The surface this antibody covered was a largely helical patch on a STAS domain-containing protein from Idiomarinaceae. It combined one helix, rich in small and hydrophobic side chains, with a later stretch where a glycine loop linked helical segments.

The target's sequence: MNSLQFDVQGDAVVVRGELDRDHVGQAWKEREQWLGSTGTLNIDLCAVEKVDSAGLALLIQVKAELQKQNRDLALRNVNTQLRQFAEVSGVTALLSLS

The starting antibody's heavy-chain and light-chain variable domains: VH: EVQLVESGGGLVQPGGSLRLSCAASGFSISDYAMTWVRQAPGKGLEWIGYIGAGSGSTYYASWAKSRSTISRDTSKNTVYLQMGSLRAEDMAVYYCARINKKNSSGMDAWGQGTTVTVSS VL: AIRMTQSPSSFSASTGDRVTITCQASESIFIKLSWYQQKPGKAPKLLIYYALFLQSGVPSRFSGSGSGTDFTLTISSLQPEDFATYYCAQAYIPGGRYIVFGGGTKVEIK

Here is the predicted structure of the unmutated complex.
């Protein structure tokens, strides 16, 4: 069973594994380990194996948290499944996916 | 500065019609969805309908669809609301508002409203 | 059609109080909910969009939370200018593009 990891690597946080209901809660609790404190947070999704609506909600929650800090969220390597969830949910513009 | 100004309110008779204008400045109405919302005295907000960005598709609340038309003139940067078969419950302040592209449920600019009074 | 239920419909509060207003949708709207403030004789003003995000120019004492069906607007320390009526609203995408307002919550001076 794949876990979810947020690995800080260079100018980005690489997300690996399953970005889903079963794993996002723990990642959120541990967000101080990868959220940083300044500048744009770049999240690279190239290694995400699964995503569901809870995973999408986590990314939106991250964006809201960064807004409070006057920071931006940038998503890299967004897969088709996540893009489709964002389109159905009407949040592609919010996440800059259009 | 983004600004919306409604006009065309006033006294109308039951069974009559209204035609309201919403003149926009500081942005192009072709780039945003524009909406009409009304508020009867002492009551809450009630959505009427909107006209979308780009091609200008229209959508209406079910109660408004049969007797309302929202249109626009992009050369005048103005949105219109026409409503017929007016009744006492149509007495209200009528607002226009702009819907932000990034949050389709967010009306981030509003006019001050125009008042429609329906006599008996 | 989706129904939006706000509670309470009104209440009294003092300057400095923490105020919580709730909004419940009859079916899930994910995060597609906005909060508005309206003062007598004035147009509504957008406070919160997508349930969570503070509109530019809105004081940081305002915050929003929730997703799905249950949403909350919080004012961490009520100021004299915050006595107003508050509305939630949503745009629901399945089956149509329409806006539904909650019934409003009036916050009055105690």
């Amino acid at each position: 069973m794949n876990s979810l990891q947020f690995d800080v690597q260079g100018d980005a946080v690489v997300v690996r594994g399953e970005l889903d209901r079963d794993h996002v809660g723990q990642a959120w609790k541990e967000r101080e380990q990868w959220l940083g404190s300044t500048g744009t947070l770049n999240i690279d999704l190239c290694a995400v194996e699964k995503v569901d609506s809870a995973g999408l909600a986590l990314l939106i929650q991250v964006k809201a948290e960064l807004q409070k800090q006057n920071r931006d969220l940038a998503l890299r390597n967004v897969n088709t499944q996540l893009r489709q969830f964002a389109e159905v949910s009407g949040v592609t513009a919010l996440l800059s996916l259009s | 500065e983004v600004q919306l100004v409604e006009s065309g309110g006033g006294l109308v008779q039951p069974g009559g019609s209204l035609r309201l204008s919403c003149a926009a400045s500081g942005f192009s109405i072709s780039d945003y969805a524009m909406t009409w919302v009304r508020q009867a005295p002492g009551k809450g907000l009630e959505w009427i309908g909107y006209i979308g960005a780009g091609s200008g598709s229209t959508y209406y609340a079910s109660w408004a669809k049969s007797r309302s038309t929202i249109s626009r003139d992009t050369s005048k940067n103005t949105v219109y609301l026409q409503m017929g078969s007016l009744r006492a419950e149509d007495m209200a302040v009528y607002y226009c508002a702009r819907i932000n592209k990034k949050n389709s449920s967010g009306m981030d600019a509003w006019g001050q409203g125009t008042t429609v009074t329906v006599s008996s | 059609a989706i129904r939006m239920t706000q509670s309470p419909s009104s209440f009294s509060a003092s300057t400095g109080d923490r105020v919580t207003i709730t909004c419940q949708a009859s079916e899930s709207i994910f995060i597609k909910l906005s909060w508005y403030q309206q003062k007598p004789g004035k147009a509504p003003k957008l406070l919160i969009y997508y349930a969570l995000f503070l509109q530019s120019g809105v004081p940081s004492r305002f915050s929003g939370s929730g997703s799905g069906t249950d949403f909350t607007l919080t004012i961490s320390s009520l100021q004299p200018e915050d006595f107003a009526t508050y509305y939630c609203a949503q745009a629901y995408i399945p089956g149509g593009r329409y806006i539904v307002f909650g019934g409003g919550t009036k916050v009055e001076i105690k």

Residues are numbered sequentially along each chain, not by an antibody convention. All structures were modelled, and every effect on binding was a prediction, never a measurement.

At the start, light-chain Phe30 and Ile31 in CDR-L1, with Tyr50, Leu52 and Phe53 in CDR-L2, lay across a target patch running from Leu56 to Gln67 and from Ser89 to Leu94. Each trial was compared with the baseline, the best design up to that point.

The first trial was light-chain Y92N, in CDR-L3, where the tyrosine had no steady contact with the target. The swap had no predicted effect on binding and was not kept. Asparagine made no steady contact either, although light-chain Lys32 gained a hydrogen bond to the backbone of target Ser89.

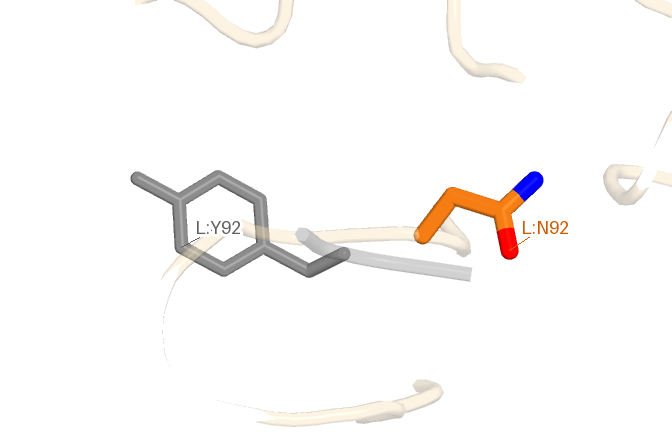
Light-chain Y92N, with the old side chain gray and the new one orange; target residues, blue in these close-ups, are too distant to appear here. Each close-up shows one of several predicted models, with close polar atoms joined by dashes; the text follows the consensus of the predictions, so the two can differ.

Light-chain F53L replaced a ring that rested against target Ile60, Lys63, Ala64, Gln67 and Leu94. After this swap, the binder showed a large loss in predicted affinity. The variant could not be placed confidently on the target. Leucine is hydrophobic too, but probably lacked the breadth to span both parts of the patch.

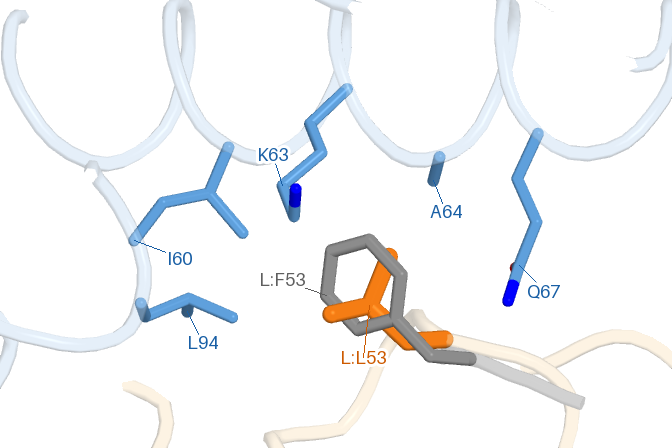
Light-chain F53L beside target Ile60, Lys63, Ala64, Gln67 and Leu94.

Next came light-chain F30K, at a phenylalanine covering target Leu56, Ala57, Ile60 and Ser89. Owing to this swap, the modelled complex weakened sharply, and no reliable arrangement emerged. A flexible, charged side chain was likely a poor substitute for a ring on this mostly nonpolar surface.

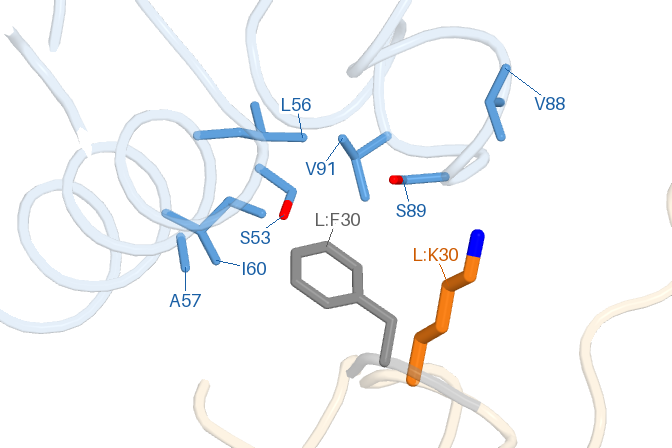
Light-chain F30K near target Leu56, Ala57, Ile60 and Ser89.

The fourth trial paired heavy-chain N103Y with light-chain K32H. The asparagine, in CDR-H3, had no steady target contact, and the lysine, in CDR-L1, only grazed target Ser89 and Gly90. The pair was flagged as probably tighter in the prediction, and became the baseline.

Heavy-chain Tyr103 now lay against target Ala93 and Leu94. Light-chain His32 hydrogen-bonded to the backbone of target Ser89 and sat against Gly90, which light-chain Tyr92 also reached. Rings can lie close to small residues like alanine and glycine, so either swap could have helped.

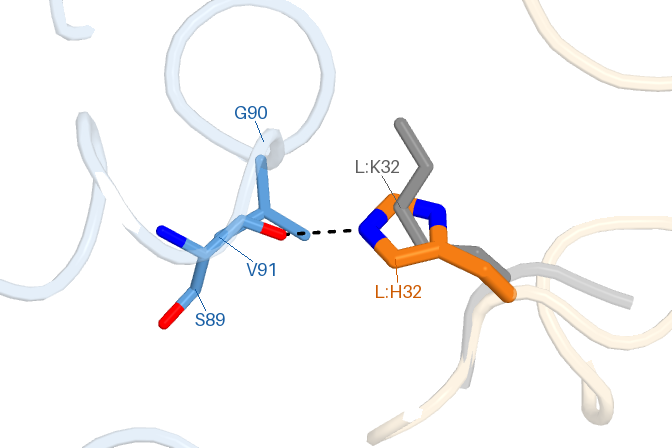
Light-chain K32H with target Ser89, Gly90 and Val91.

Light-chain F30A was then combined with Y49D. Phe30 by now also touched target Val91, while Tyr49, a framework residue, just brushed target Gln67. This variant seemed, in the model, to bind far less strongly than the baseline, and its position was uncertain. Stripping the ring down to a methyl group was the likelier cause, though the new charge may have contributed.

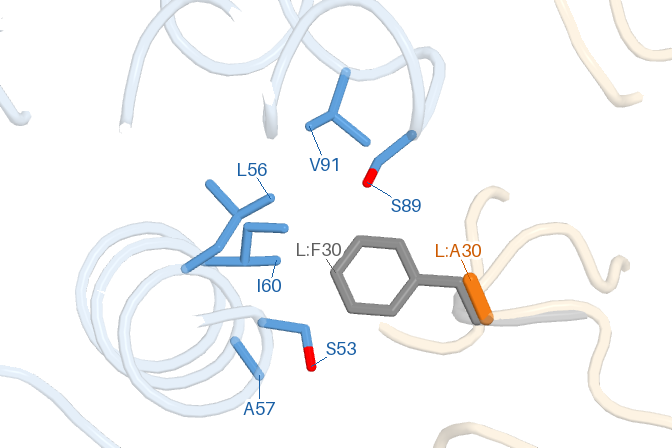
Light-chain F30A, laid onto the earlier design's pose, near target Leu56, Ala57, Ile60 and Val91.

Light-chain Y50W and L52R arrived together. Tyr50 hydrogen-bonded to the backbone of target Gly90 and leaned on Leu94, while Leu52 nestled against target Ile60, Gln61 and Ala64. The predicted binding verdict was much worse, with no dependable model of the complex. Tryptophan might have been too bulky, or arginine too long and polar; the trial could not separate them.

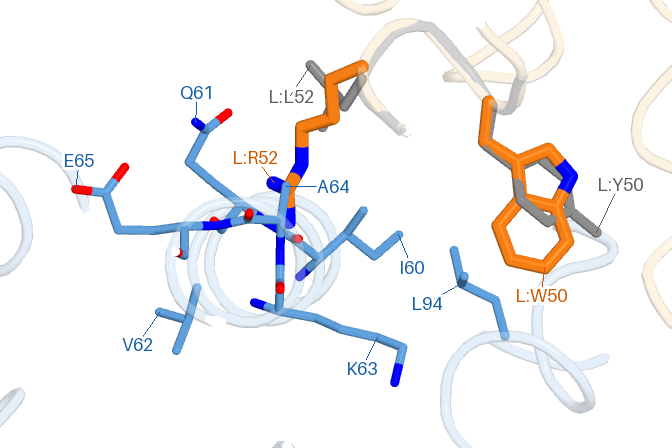
Light-chain Y50W and L52R, laid onto the earlier design's pose, with target Ile60, Gln61, Ala64 and Leu94.

Light-chain F30L put a leucine where the ring met target Leu56, Ala57, Ile60, Ser89 and Val91. The swap greatly weakened predicted binding, and the antibody found no convincing placement. Hydrophobicity alone was apparently not enough here, which suggested that the ring's size and flat shape mattered.

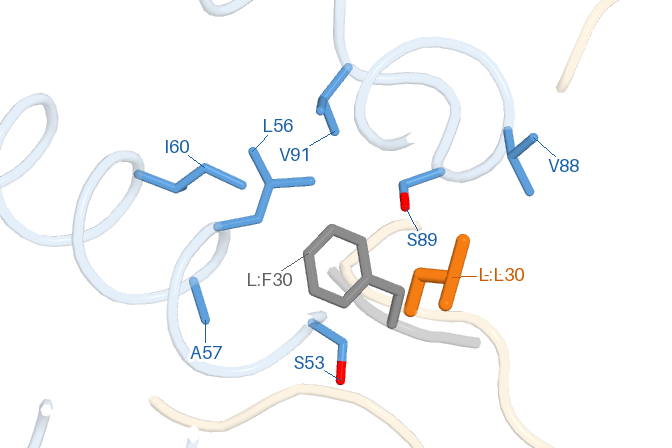
Light-chain F30L facing target Leu56, Ala57, Ile60, Ser89 and Val91.

Light-chain L52P changed the leucine lying on target Ile60, Gln61 and Ala64. After the swap, computed affinity fell far below the baseline's, and the binding geometry was unresolved. Proline has less reach and restricts the backbone, so it may have both removed packing and distorted CDR-L2.

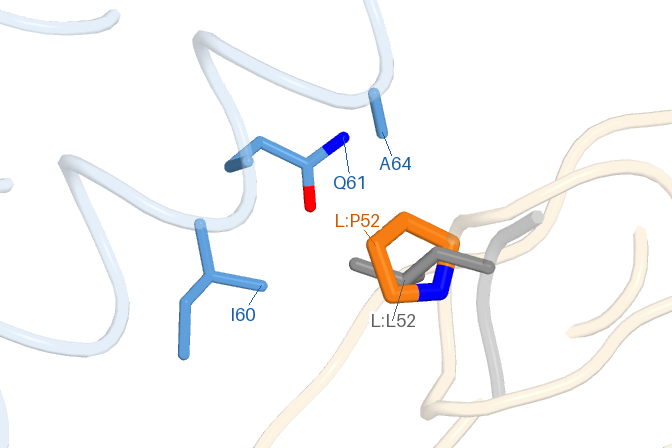
Light-chain L52P next to target Ile60, Gln61 and Ala64.

The ninth trial combined light-chain F30L and Y50N, replacing the ring centred on target Leu56 and Ile60 and the one touching Gly90 and Leu94. With these swaps, the modelled complex weakened severely and had no trustworthy orientation. F30L had done as much alone, so little could be learned about the asparagine.

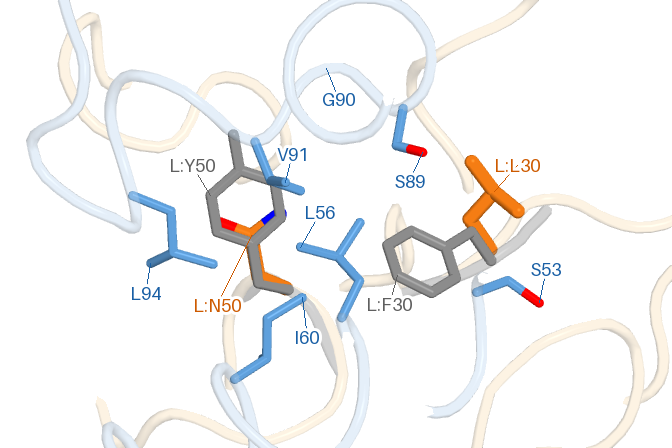
Light-chain F30L and Y50N with target Leu56, Ile60, Ser89, Gly90 and Leu94.

Light-chain I31V trimmed a methyl group from an isoleucine that, in the current baseline, touched target Val91. The prediction flagged it as probably tighter, and it was carried forward. Valine contacted target Ile60 instead, while light-chain Tyr92 lost its contact with Gly90. The smaller side chain may have fitted more comfortably, though the contacts alone did not explain the gain.

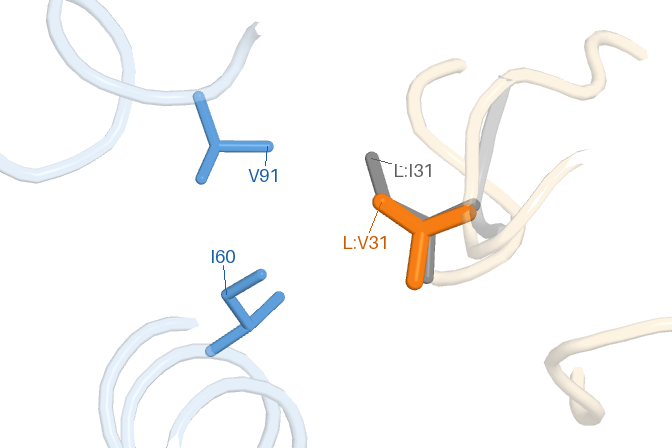
Light-chain I31V with target Ile60 and Val91.

Light-chain F53V exchanged the ring stretching from target Ile60 and Gln67 to Leu94 for a short, branched side chain. The variant appeared to bind much less strongly in the model, which could not settle on a placement. As with leucine, the likely problem was too little surface to bridge the site.

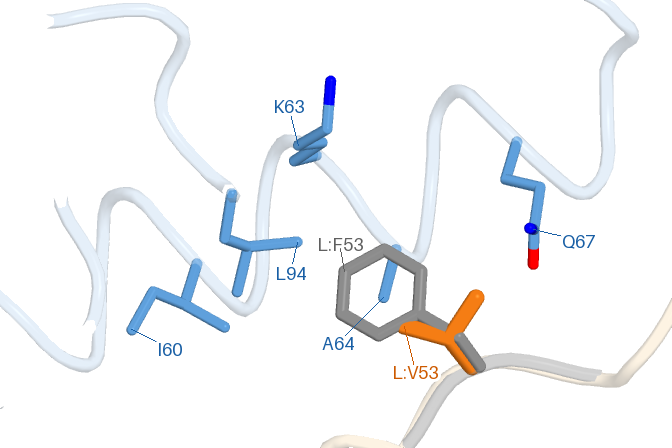
Light-chain F53V, laid onto the earlier design's pose, with target Ile60, Lys63, Ala64, Gln67 and Leu94.

Light-chain P94K altered a CDR-L3 proline with no steady target contact. The computed verdict was improved binding, and the swap joined the baseline. Lysine made no steady contact in this model either, but light-chain Tyr92 returned to target Gly90. Removing proline may have relaxed the loop, or the positive charge may have favored nearby target Glu87.

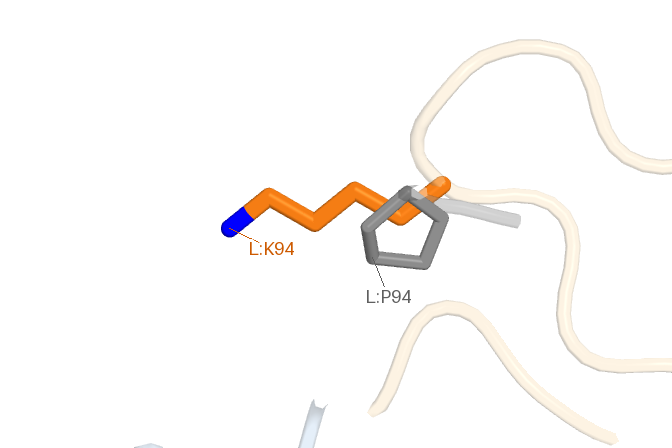
Light-chain P94K, with no target residue close enough to be drawn.

Light-chain V31I was tried with Y49R. Val31 touched target Ile60, and Tyr49 now hydrogen-bonded to target Gln67. The pair weakened predicted binding and was dropped. Ile31 went back to target Val91, Arg49 barely reached Gln67, and the backbone of light-chain Leu54 lost its own hydrogen bond to that glutamine. Undoing I31V and loosening the Gln67 contacts could each have had a cost.

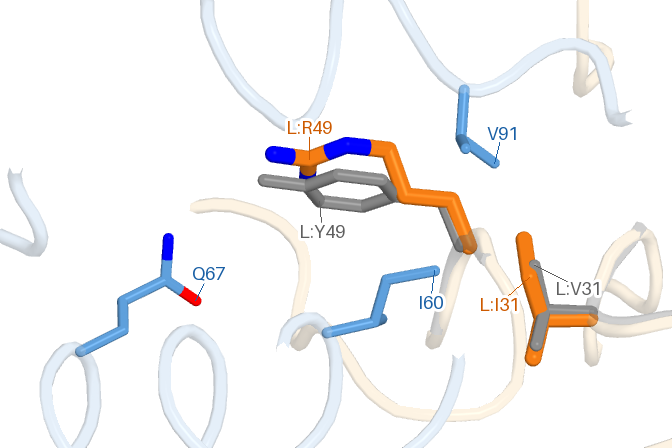
Light-chain V31I and Y49R with target Ile60, Gln67 and Val91.

Light-chain Y50F and L54D both fell in CDR-L2. Tyr50 hydrogen-bonded to the target's Gly90 backbone and touched Leu94, while Leu54 bonded through its backbone to target Gln67. After these swaps, the binder showed a gain in predicted affinity, and both were kept.

Phe50 stayed against target Leu94, and Asp54 only skimmed Gln67. The contacts did not explain the gain, and neither swap could be credited alone. The two lost hydrogen bonds were evidently dispensable in this combination.

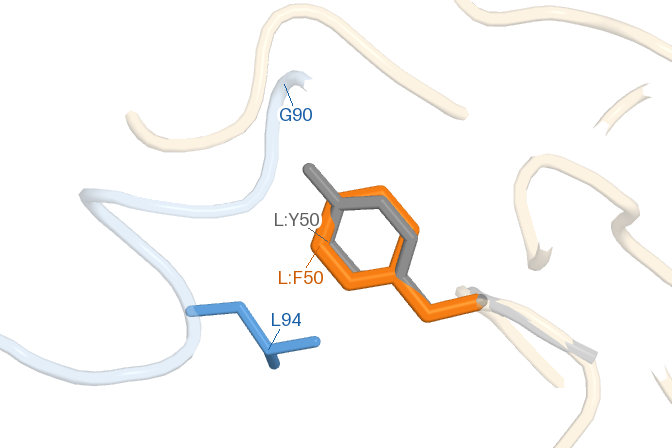
Light-chain Y50F with target Gly90 and Leu94.

Light-chain F30I was paired with F53Y. Phe30 covered target Ser53, Leu56, Ala57, Ile60, Ser89 and Val91, and Phe53 covered Ile60, Lys63, Ala64, Gln67 and Leu94. Owing to the pair, the modelled complex weakened greatly.

Ile30 retained only target Ser89. Tyr53 kept the old ring's contacts and added hydrogen bonds to the backbone of target Ile60 and Ala64. The lost packing at position 30 was the likelier culprit, in line with earlier swaps there, but F53Y was never tested alone.

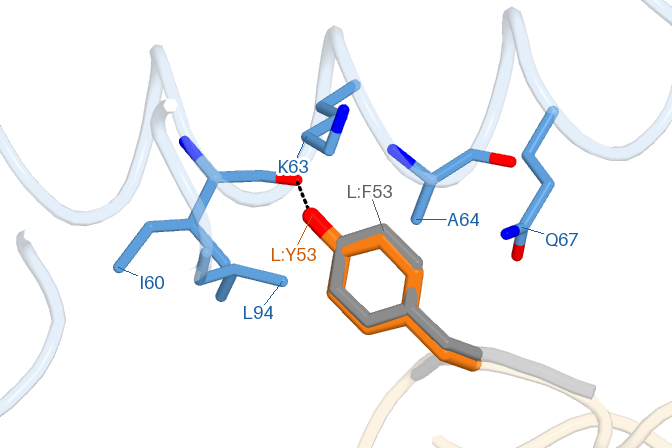
Light-chain F53Y with target Ile60, Lys63, Ala64, Gln67 and Leu94.

The best design overall carried heavy-chain N103Y and light-chain I31V, K32H, Y50F, L54D and P94K. It was predicted to bind far better than the start, with a confidently modelled interface. In that model, light-chain Lys94 formed a salt bridge with target Glu87, a contact not seen when the lysine was introduced.

Its sequences: VH: EVQLVESGGGLVQPGGSLRLSCAASGFSISDYAMTWVRQAPGKGLEWIGYIGAGSGSTYYASWAKSRSTISRDTSKNTVYLQMGSLRAEDMAVYYCARINKKYSSGMDAWGQGTTVTVSS VL: AIRMTQSPSSFSASTGDRVTITCQASESIFVHLSWYQQKPGKAPKLLIYFALFDQSGVPSRFSGSGSGTDFTLTISSLQPEDFATYYCAQAYIKGGRYIVFGGGTKVEIK

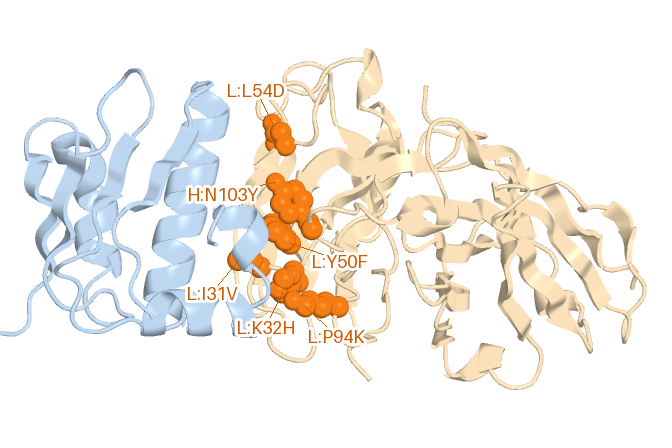
The whole final complex, with the target pale blue, the binder pale orange and side chains that differ from the start as orange spheres.

For this target, the predictions favored broad aromatic cover of the surface around its Ile60 and Leu94. Light-chain Phe30 and Phe53 appeared to carry the interface, with Leu52 as a hydrophobic partner against the helix and the smaller valine preferred to isoleucine at position 31.

Around that core, the favored designs had rings at light-chain 50 and heavy-chain 103 against target Leu94. They also had light-chain His32 at the target's Ser89 backbone, Tyr49 by its Gln67 and Lys94 near its Glu87, although most of these positions were never tested singly.

The predictions argued against replacing either central phenylalanine with an aliphatic side chain, putting lysine at light-chain 30, or placing proline at light-chain 52. Extra hydrogen bonds did not make up for lost packing in the variant that traded one for the other.